Side-chain swaps in a minibinder against FliT

The target is the flagellar protein FliT from Xanthomonadaceae.

Target sequence: MTHAATPAVPALPEAQVRAAMHAQQWELAIELLAEHDRVLRETLGSEKLSGLSAEPWRDLLAQQQALLADLVVMRDETAAVLARMGRERRGALAYRSLAG

Starting binder sequence: PEKEIKEAEKILKEIIKSDNPPAAVLADDLLGFIYIFLKMPNPISSEKKIDEAFERADKYLDILEFLGMKKKAKKLRKLLKKIKKLR

The predicted pose of the binder on its target:
Amino acid sequence: MTHAATPAVPALPEAQVRAAMHAQQWELAIELLAEHDRVLRETLGSEKLSGLSAEPWRDLLAQQQALLADLVVMRDETAAVLARMGRERRGALAYRSLAG
Amino acid sequence: PEKEIKEAEKILKEIIKSDNPPAAVLADDLLGFIYIFLKMPNPISSEKKIDEAFERADKYLDILEFLGMKKKAKKLRKLLKKIKKLR
């Protein structure tokens, strides 16, 4: 007789990661994803049951893909800001060449 | 190491499209690793955390081999080692 058969698919900390990204707390976002990675690796690496249901894994995949799409957008926005700051810095340096 | 990153992304996308949902989840998570640690323009992670992320990715490749993606996982391992050296 089996008691607890199906291992739970680790929940993605999507809301927490998104909150950290919006607050520009990149280290926190990375740490949240790293912890989820650890739990995911342990779940798949230590489980010997062949009864894995595809639906929860497909749901996780969809959540990961949505989060990754948002990261790409934020990467592009961040890159644009850094490029603008670089142009402004070069202009300021040229103007203040004697500031020392 | 832009060429190696592009090739790794291609292989990961092939795994994601496979009919193996746990492998697809792991492959998509490795894509996230690439974006966060290798392509993100504001890399605020320390060298230590980046090294730890590479070590985690390597263990993911062990699991991908177990899940039936042995050839793709071996190619990815070579690519990630080269990317680590070139960064």

Every structure and outcome described here is a computed prediction, and none comes from a binding experiment.

The first variant swaps D to Q at position 28, in the binder's second helix, where the aspartate lies against target L61 and Q64. It is predicted to bind far better than the start and becomes the baseline. The glutamine keeps both contacts and hydrogen bonds to target Q65, while the backbone of binder V25 gains a hydrogen bond to target Q64. A longer, neutral amide probably suits this uncharged patch, even though binder L31 loses touch with target L68.

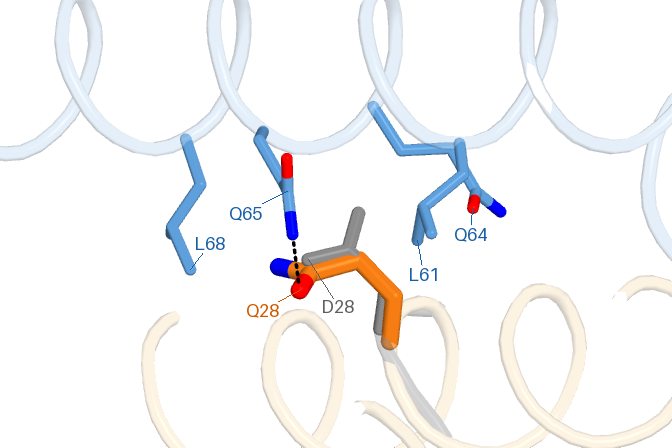
D to Q at position 28, with the old side chain in gray, the new one in orange and target L61, Q64, Q65 and L68 in blue. Throughout, dashed lines are the polar contacts of just the one model drawn; the description keeps to bonds found in a majority of the models.

Next, Q to N at position 28 comes with I to E at position 36, whose isoleucine touches target I30 and L71. Computed binding goes down sharply, and the baseline stands. The asparagine reaches only target L61, the hydrogen bonds to target Q64 and Q65 disappear, and the glutamate merely grazes I30. The shorter amide and the charge on a hydrophobic surface could each be responsible.

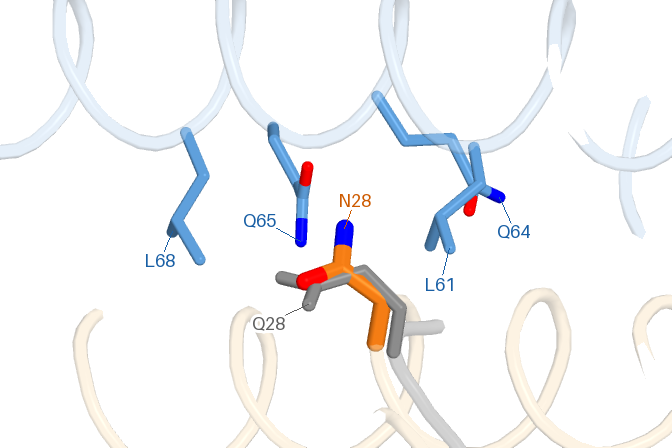
Q to N at position 28, beside target L61, Q64, Q65 and L68.

Another pair combines F to W at position 37 with K to I at position 59. The phenylalanine rests on target I30, and the lysine, in the third helix, on target R41. The modelled interface deteriorates greatly, so neither swap is kept. The isoleucine still meets R41, but the tryptophan finds no stable partner, and binder Q28 loses its hydrogen bond. The larger ring may fit poorly, though its effect is not isolated.

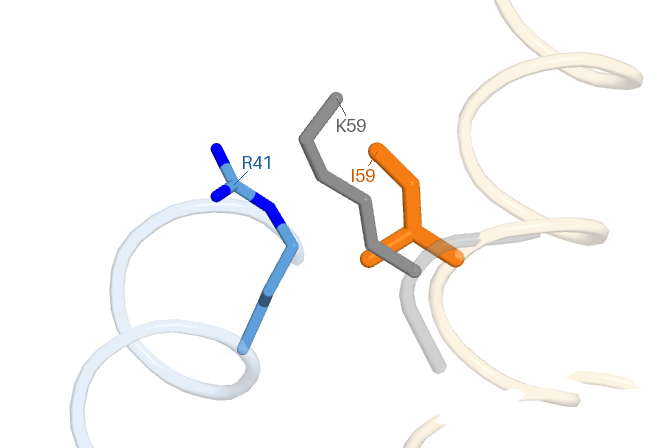
K to I at position 59, next to target R41.

The same lysine alongside target R41 then changes alone, K to R at position 59. Predicted binding is about the same, and the baseline keeps K59. The arginine also lies against R41, and binder L67 picks up target L49. Exchanging one long, positive side chain for another presumably changes little.

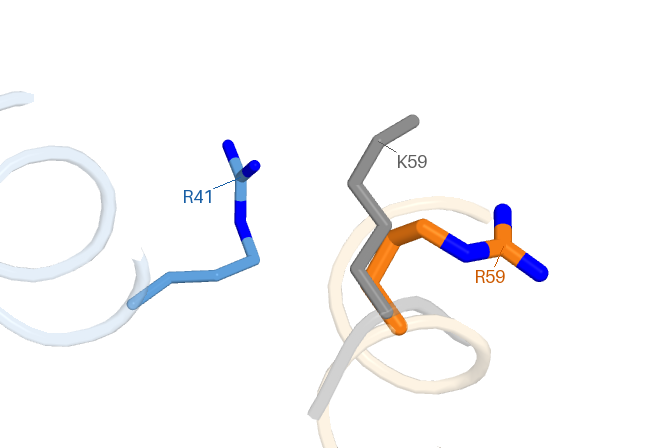
K to R at position 59, with target R41.

Y to E at position 35 is paired with I to L at position 63. The tyrosine touches target L68, L71, V72 and R75, hydrogen bonding to the last, and the isoleucine meets target R41 and L44. This variant outperforms the baseline in silico, and both swaps carry forward. The glutamate keeps L68 and forms a salt bridge and a backbone hydrogen bond with R75, while the leucine retains the isoleucine's partners. Binder L31 and I36 gain hydrophobic contacts, although target L40 loses some and the hydrogen bond to target Q65 goes. The new charge pair is a plausible cause, but the swaps cannot be credited separately.

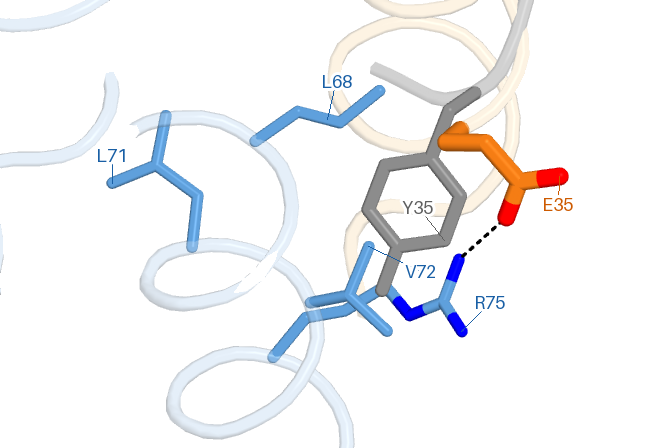
Y to E at position 35, among target L68, L71, V72 and R75.

In the third helix, R to A at position 56 accompanies Y to W at position 60. The arginine touches target A34, while the tyrosine lies against target D37 and R41 and hydrogen bonds to D37. The pair is predicted to destabilize the complex and is dropped. The alanine only brushes R41, and the tryptophan keeps both neighbours without the hydrogen bond. Lost contact with A34 or added bulk at position 60 may account for the decline.

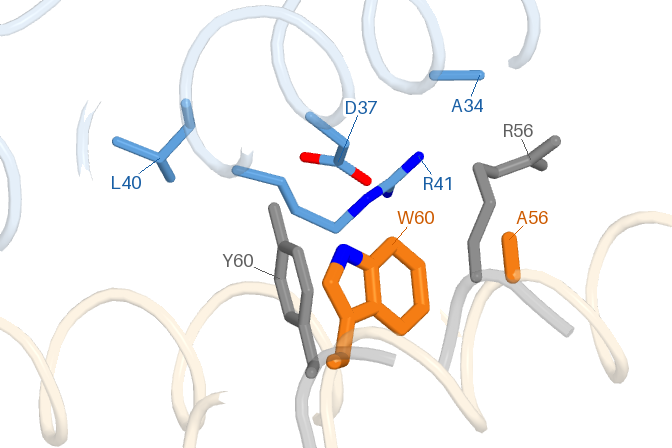
Y to W at position 60 and R to A at position 56, with target A34, D37, L40 and R41.

I to M at position 16, in the first helix, is combined with Q to Y at position 28. The isoleucine skims target L61 and Q65, and the glutamine sits against those two and Q64. This variant is predicted to bind far worse, leaving the baseline in place. The binder cannot be placed on the target with confidence, so there are no new contacts to interpret. An aromatic ring may crowd the glutamine's site, but the methionine could also contribute.

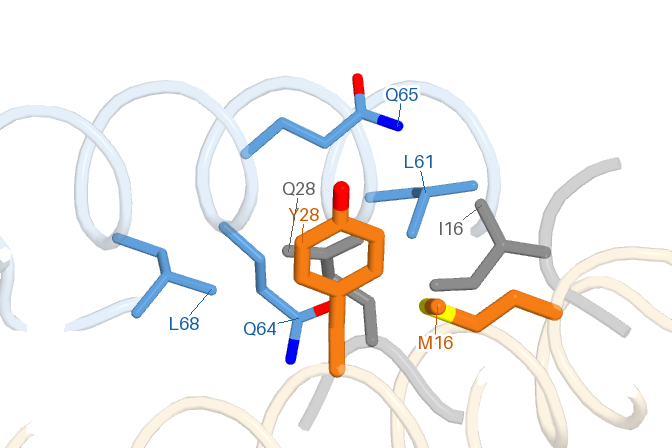
Q to Y at position 28 and I to M at position 16, with target L61, Q64, Q65 and L68.

F to K at position 66 replaces a third-helix ring that touches target L49. Computed binding holds roughly level, and the swap is not adopted. The lysine makes no lasting contact with the target, which suggests that the ring's contact contributes little.

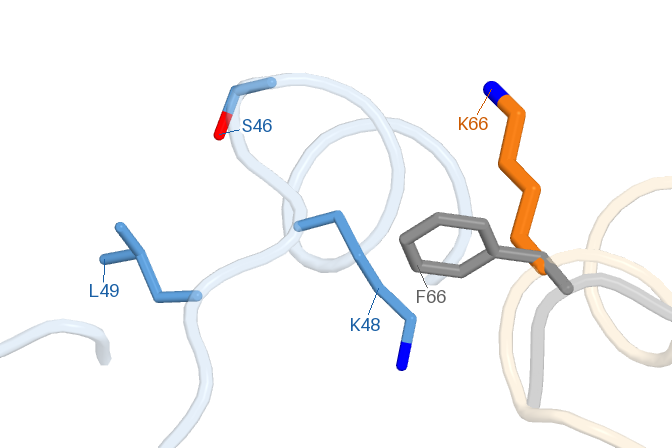
F to K at position 66, near target S46, K48 and L49.

Y to E at position 60 alters the tyrosine that lies against target D37 and R41 and hydrogen bonds to D37. The modelled interface improves, and this variant becomes the baseline. The glutamate touches both residues, loses the hydrogen bond and puts a like charge near D37, so the contacts do not explain the gain. The positive charge of R41 may help, although no salt bridge appears.

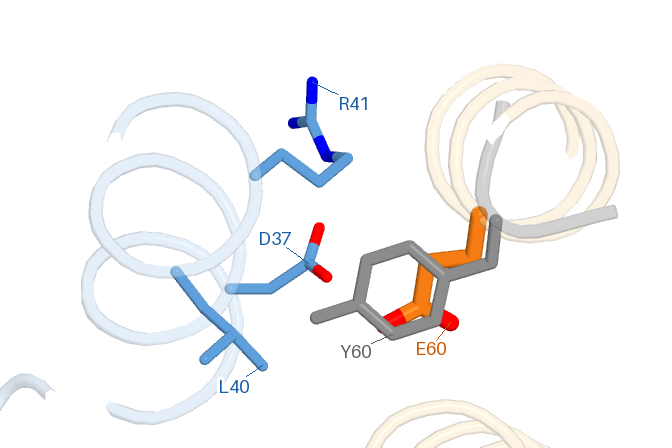
Y to E at position 60, facing target D37, L40 and R41.

Near the start of the second helix, P to L at position 22 changes a residue that rests on target W57. The variant performs about equally in silico, so the proline stays. The leucine adds target L44, L49 and L52, but binder D19 loses its salt bridge to target R58 and binder P21 leaves W57. The gains and losses may cancel.

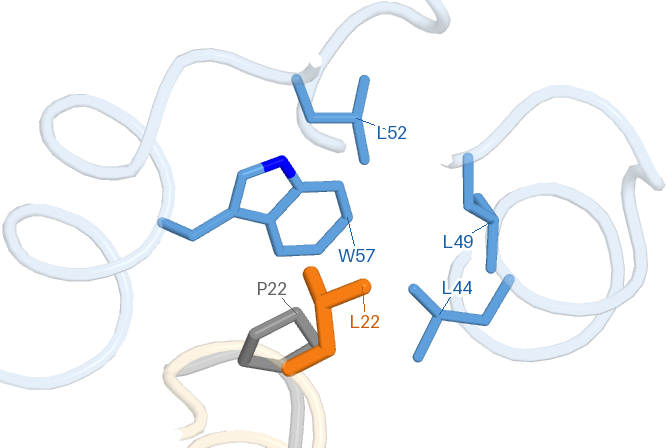
P to L at position 22, among target L44, L49, L52 and W57.

P to Y at position 41 falls in a binder loop, where the proline nestles against target W26, T78, A79 and L82. Computed binding goes down, and the baseline is retained. The tyrosine lies on target E27 and I30 instead, and binder M40 shifts from I30 to target R75 and T78. The compact, rigid proline probably seats this loop in a way the tyrosine cannot.

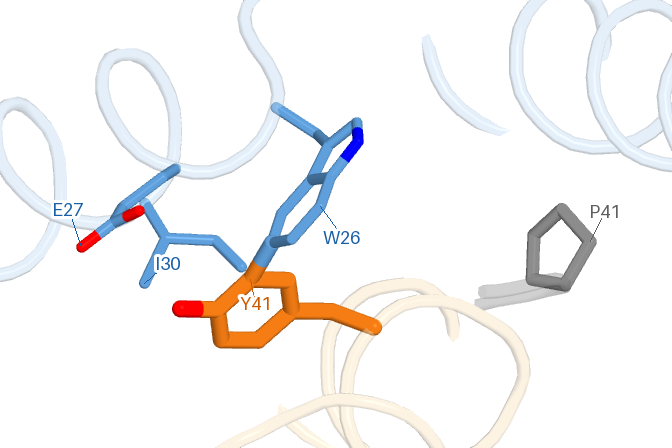
P to Y at position 41, with the old binder laid onto the new pose beside target W26, E27 and I30.

P to K at position 22 comes with D to I at position 29. The proline touches target W57, and the aspartate sits near the like charge of target D37. The pair underperforms in silico and is set aside. The lysine meets target L44 and W57 and the isoleucine meets D37, but the salt bridge to target R58 and the backbone hydrogen bond from binder V25 to target Q64 both vanish. Those losses may outweigh any relief of repulsion.

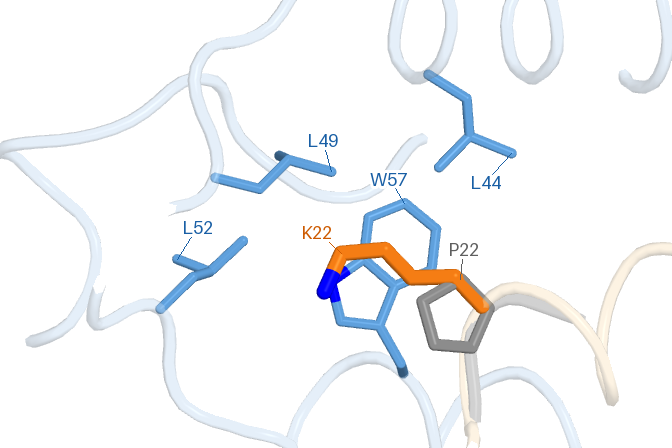
P to K at position 22, with target L44, L49, L52 and W57.

N to V at position 42 changes a loop residue in glancing contact with target L82. The modelled interface is essentially unchanged, and the asparagine remains. The valine is just as loosely engaged, so this position probably matters little to the interface.

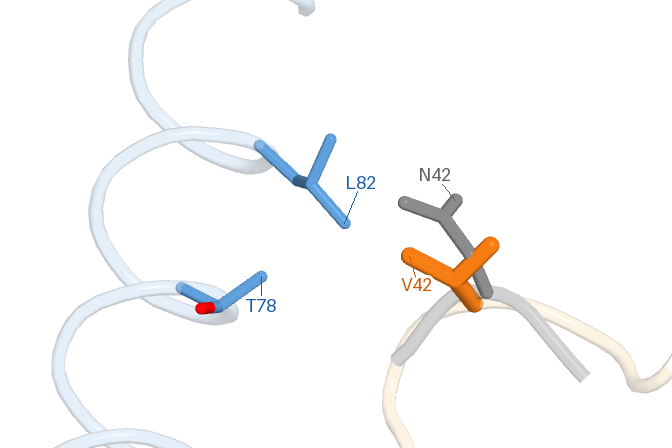
N to V at position 42, near target T78 and L82.

D to M at position 29 replaces the aspartate near target D37, this time as a single swap. The variant is predicted to bind worse and is not kept. The methionine reaches target H36, D37, L40 and Q64, yet binder V25 loses its backbone hydrogen bond to Q64, and binder K39 leaves target R75. Both variants with a hydrophobic residue here lose that bond, suggesting that such side chains disturb the polar arrangement around Q64.

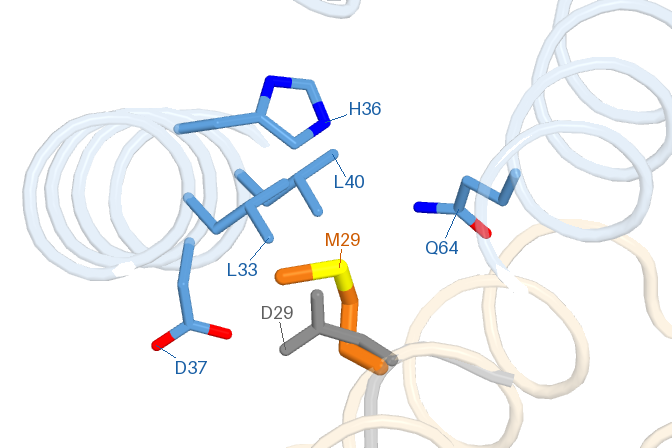
D to M at position 29, among target L33, H36, D37, L40 and Q64.

V to Q at position 25 changes the valine that makes this backbone bond and sits among target L40, W57, L60 and L61. The swap is predicted to destabilize the complex severely, so the valine stays. The glutamine has the same hydrophobic neighbours, but the bond to target Q64 is gone, and binder D19, P21 and P22 lose contacts with target W57 or R58. Burying a longer, polar side chain likely unsettles this end of the helix.

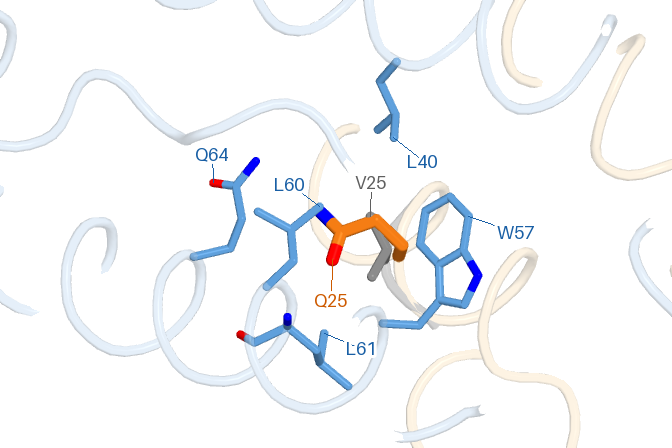
V to Q at position 25, surrounded by target L40, W57, L60, L61 and Q64.

L to V at position 31 shortens a side chain that leans on target L68. Computed binding scarcely moves, and the baseline keeps its leucine. The valine still reaches L68, binder I16 engages target L61, and binder Q28 regains its hydrogen bond to target Q65. A smaller hydrophobic residue appears sufficient here.

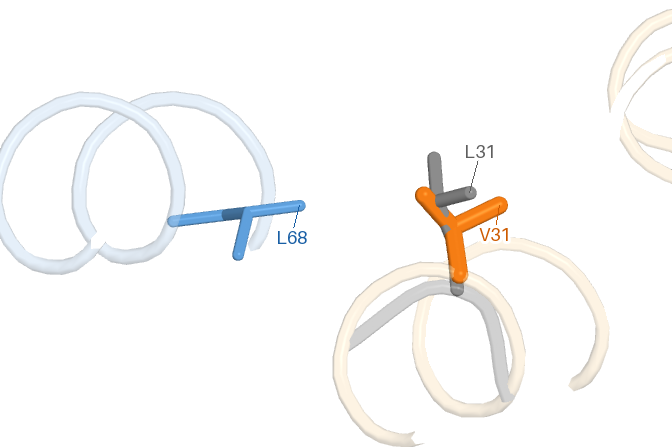
L to V at position 31, against target L68.

The best design overall carries D to Q at position 28, Y to E at position 35, Y to E at position 60 and I to L at position 63. It is predicted to bind far better than the start, with a confidently modelled interface.

Final binder sequence: PEKEIKEAEKILKEIIKSDNPPAAVLAQDLLGFIEIFLKMPNPISSEKKIDEAFERADKELDLLEFLGMKKKAKKLRKLLKKIKKLR

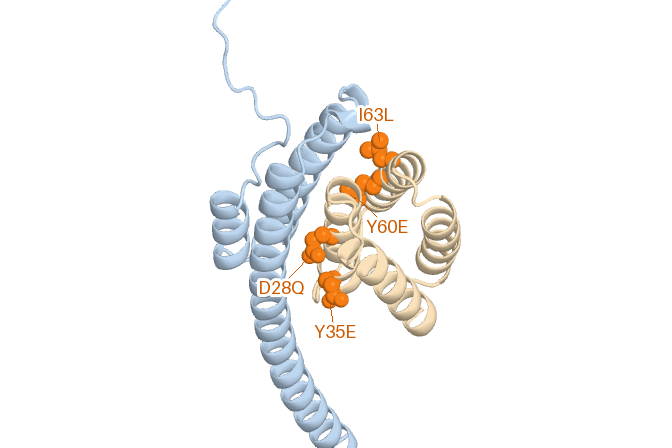
The whole final complex, with the target in pale blue, the binder in pale orange and the side chains that differ from the start as orange spheres.

The predictions favor a binder anchored by its second helix. Position 25 calls for a compact hydrophobic residue among target L40, W57, L60 and L61, and position 28 for a glutamine against target L61, Q64 and Q65. Every variant that loses the backbone hydrogen bond from binder V25 to target Q64 fares worse, whereas the hydrogen bond to Q65 comes and goes without tracking the outcome. Proline is favored at binder position 41 and glutamate at 60. On the weaker evidence of paired swaps, the predictions also favor glutamate at 35 facing target R75, with leucine at 63, and retaining binder I36, F37 and R56.

Binder positions 22, 31, 42, 59 and 66 each tolerate the single swap tried, with no predicted gain. The changes to avoid are a long polar residue at 25, a hydrophobic one at 29, a bulky ring at 41, and probably a shorter or aromatic side chain at 28. Extra contacts and the removal of like charges are unreliable guides on this target, since the best design has both D29 and E60 close to target D37.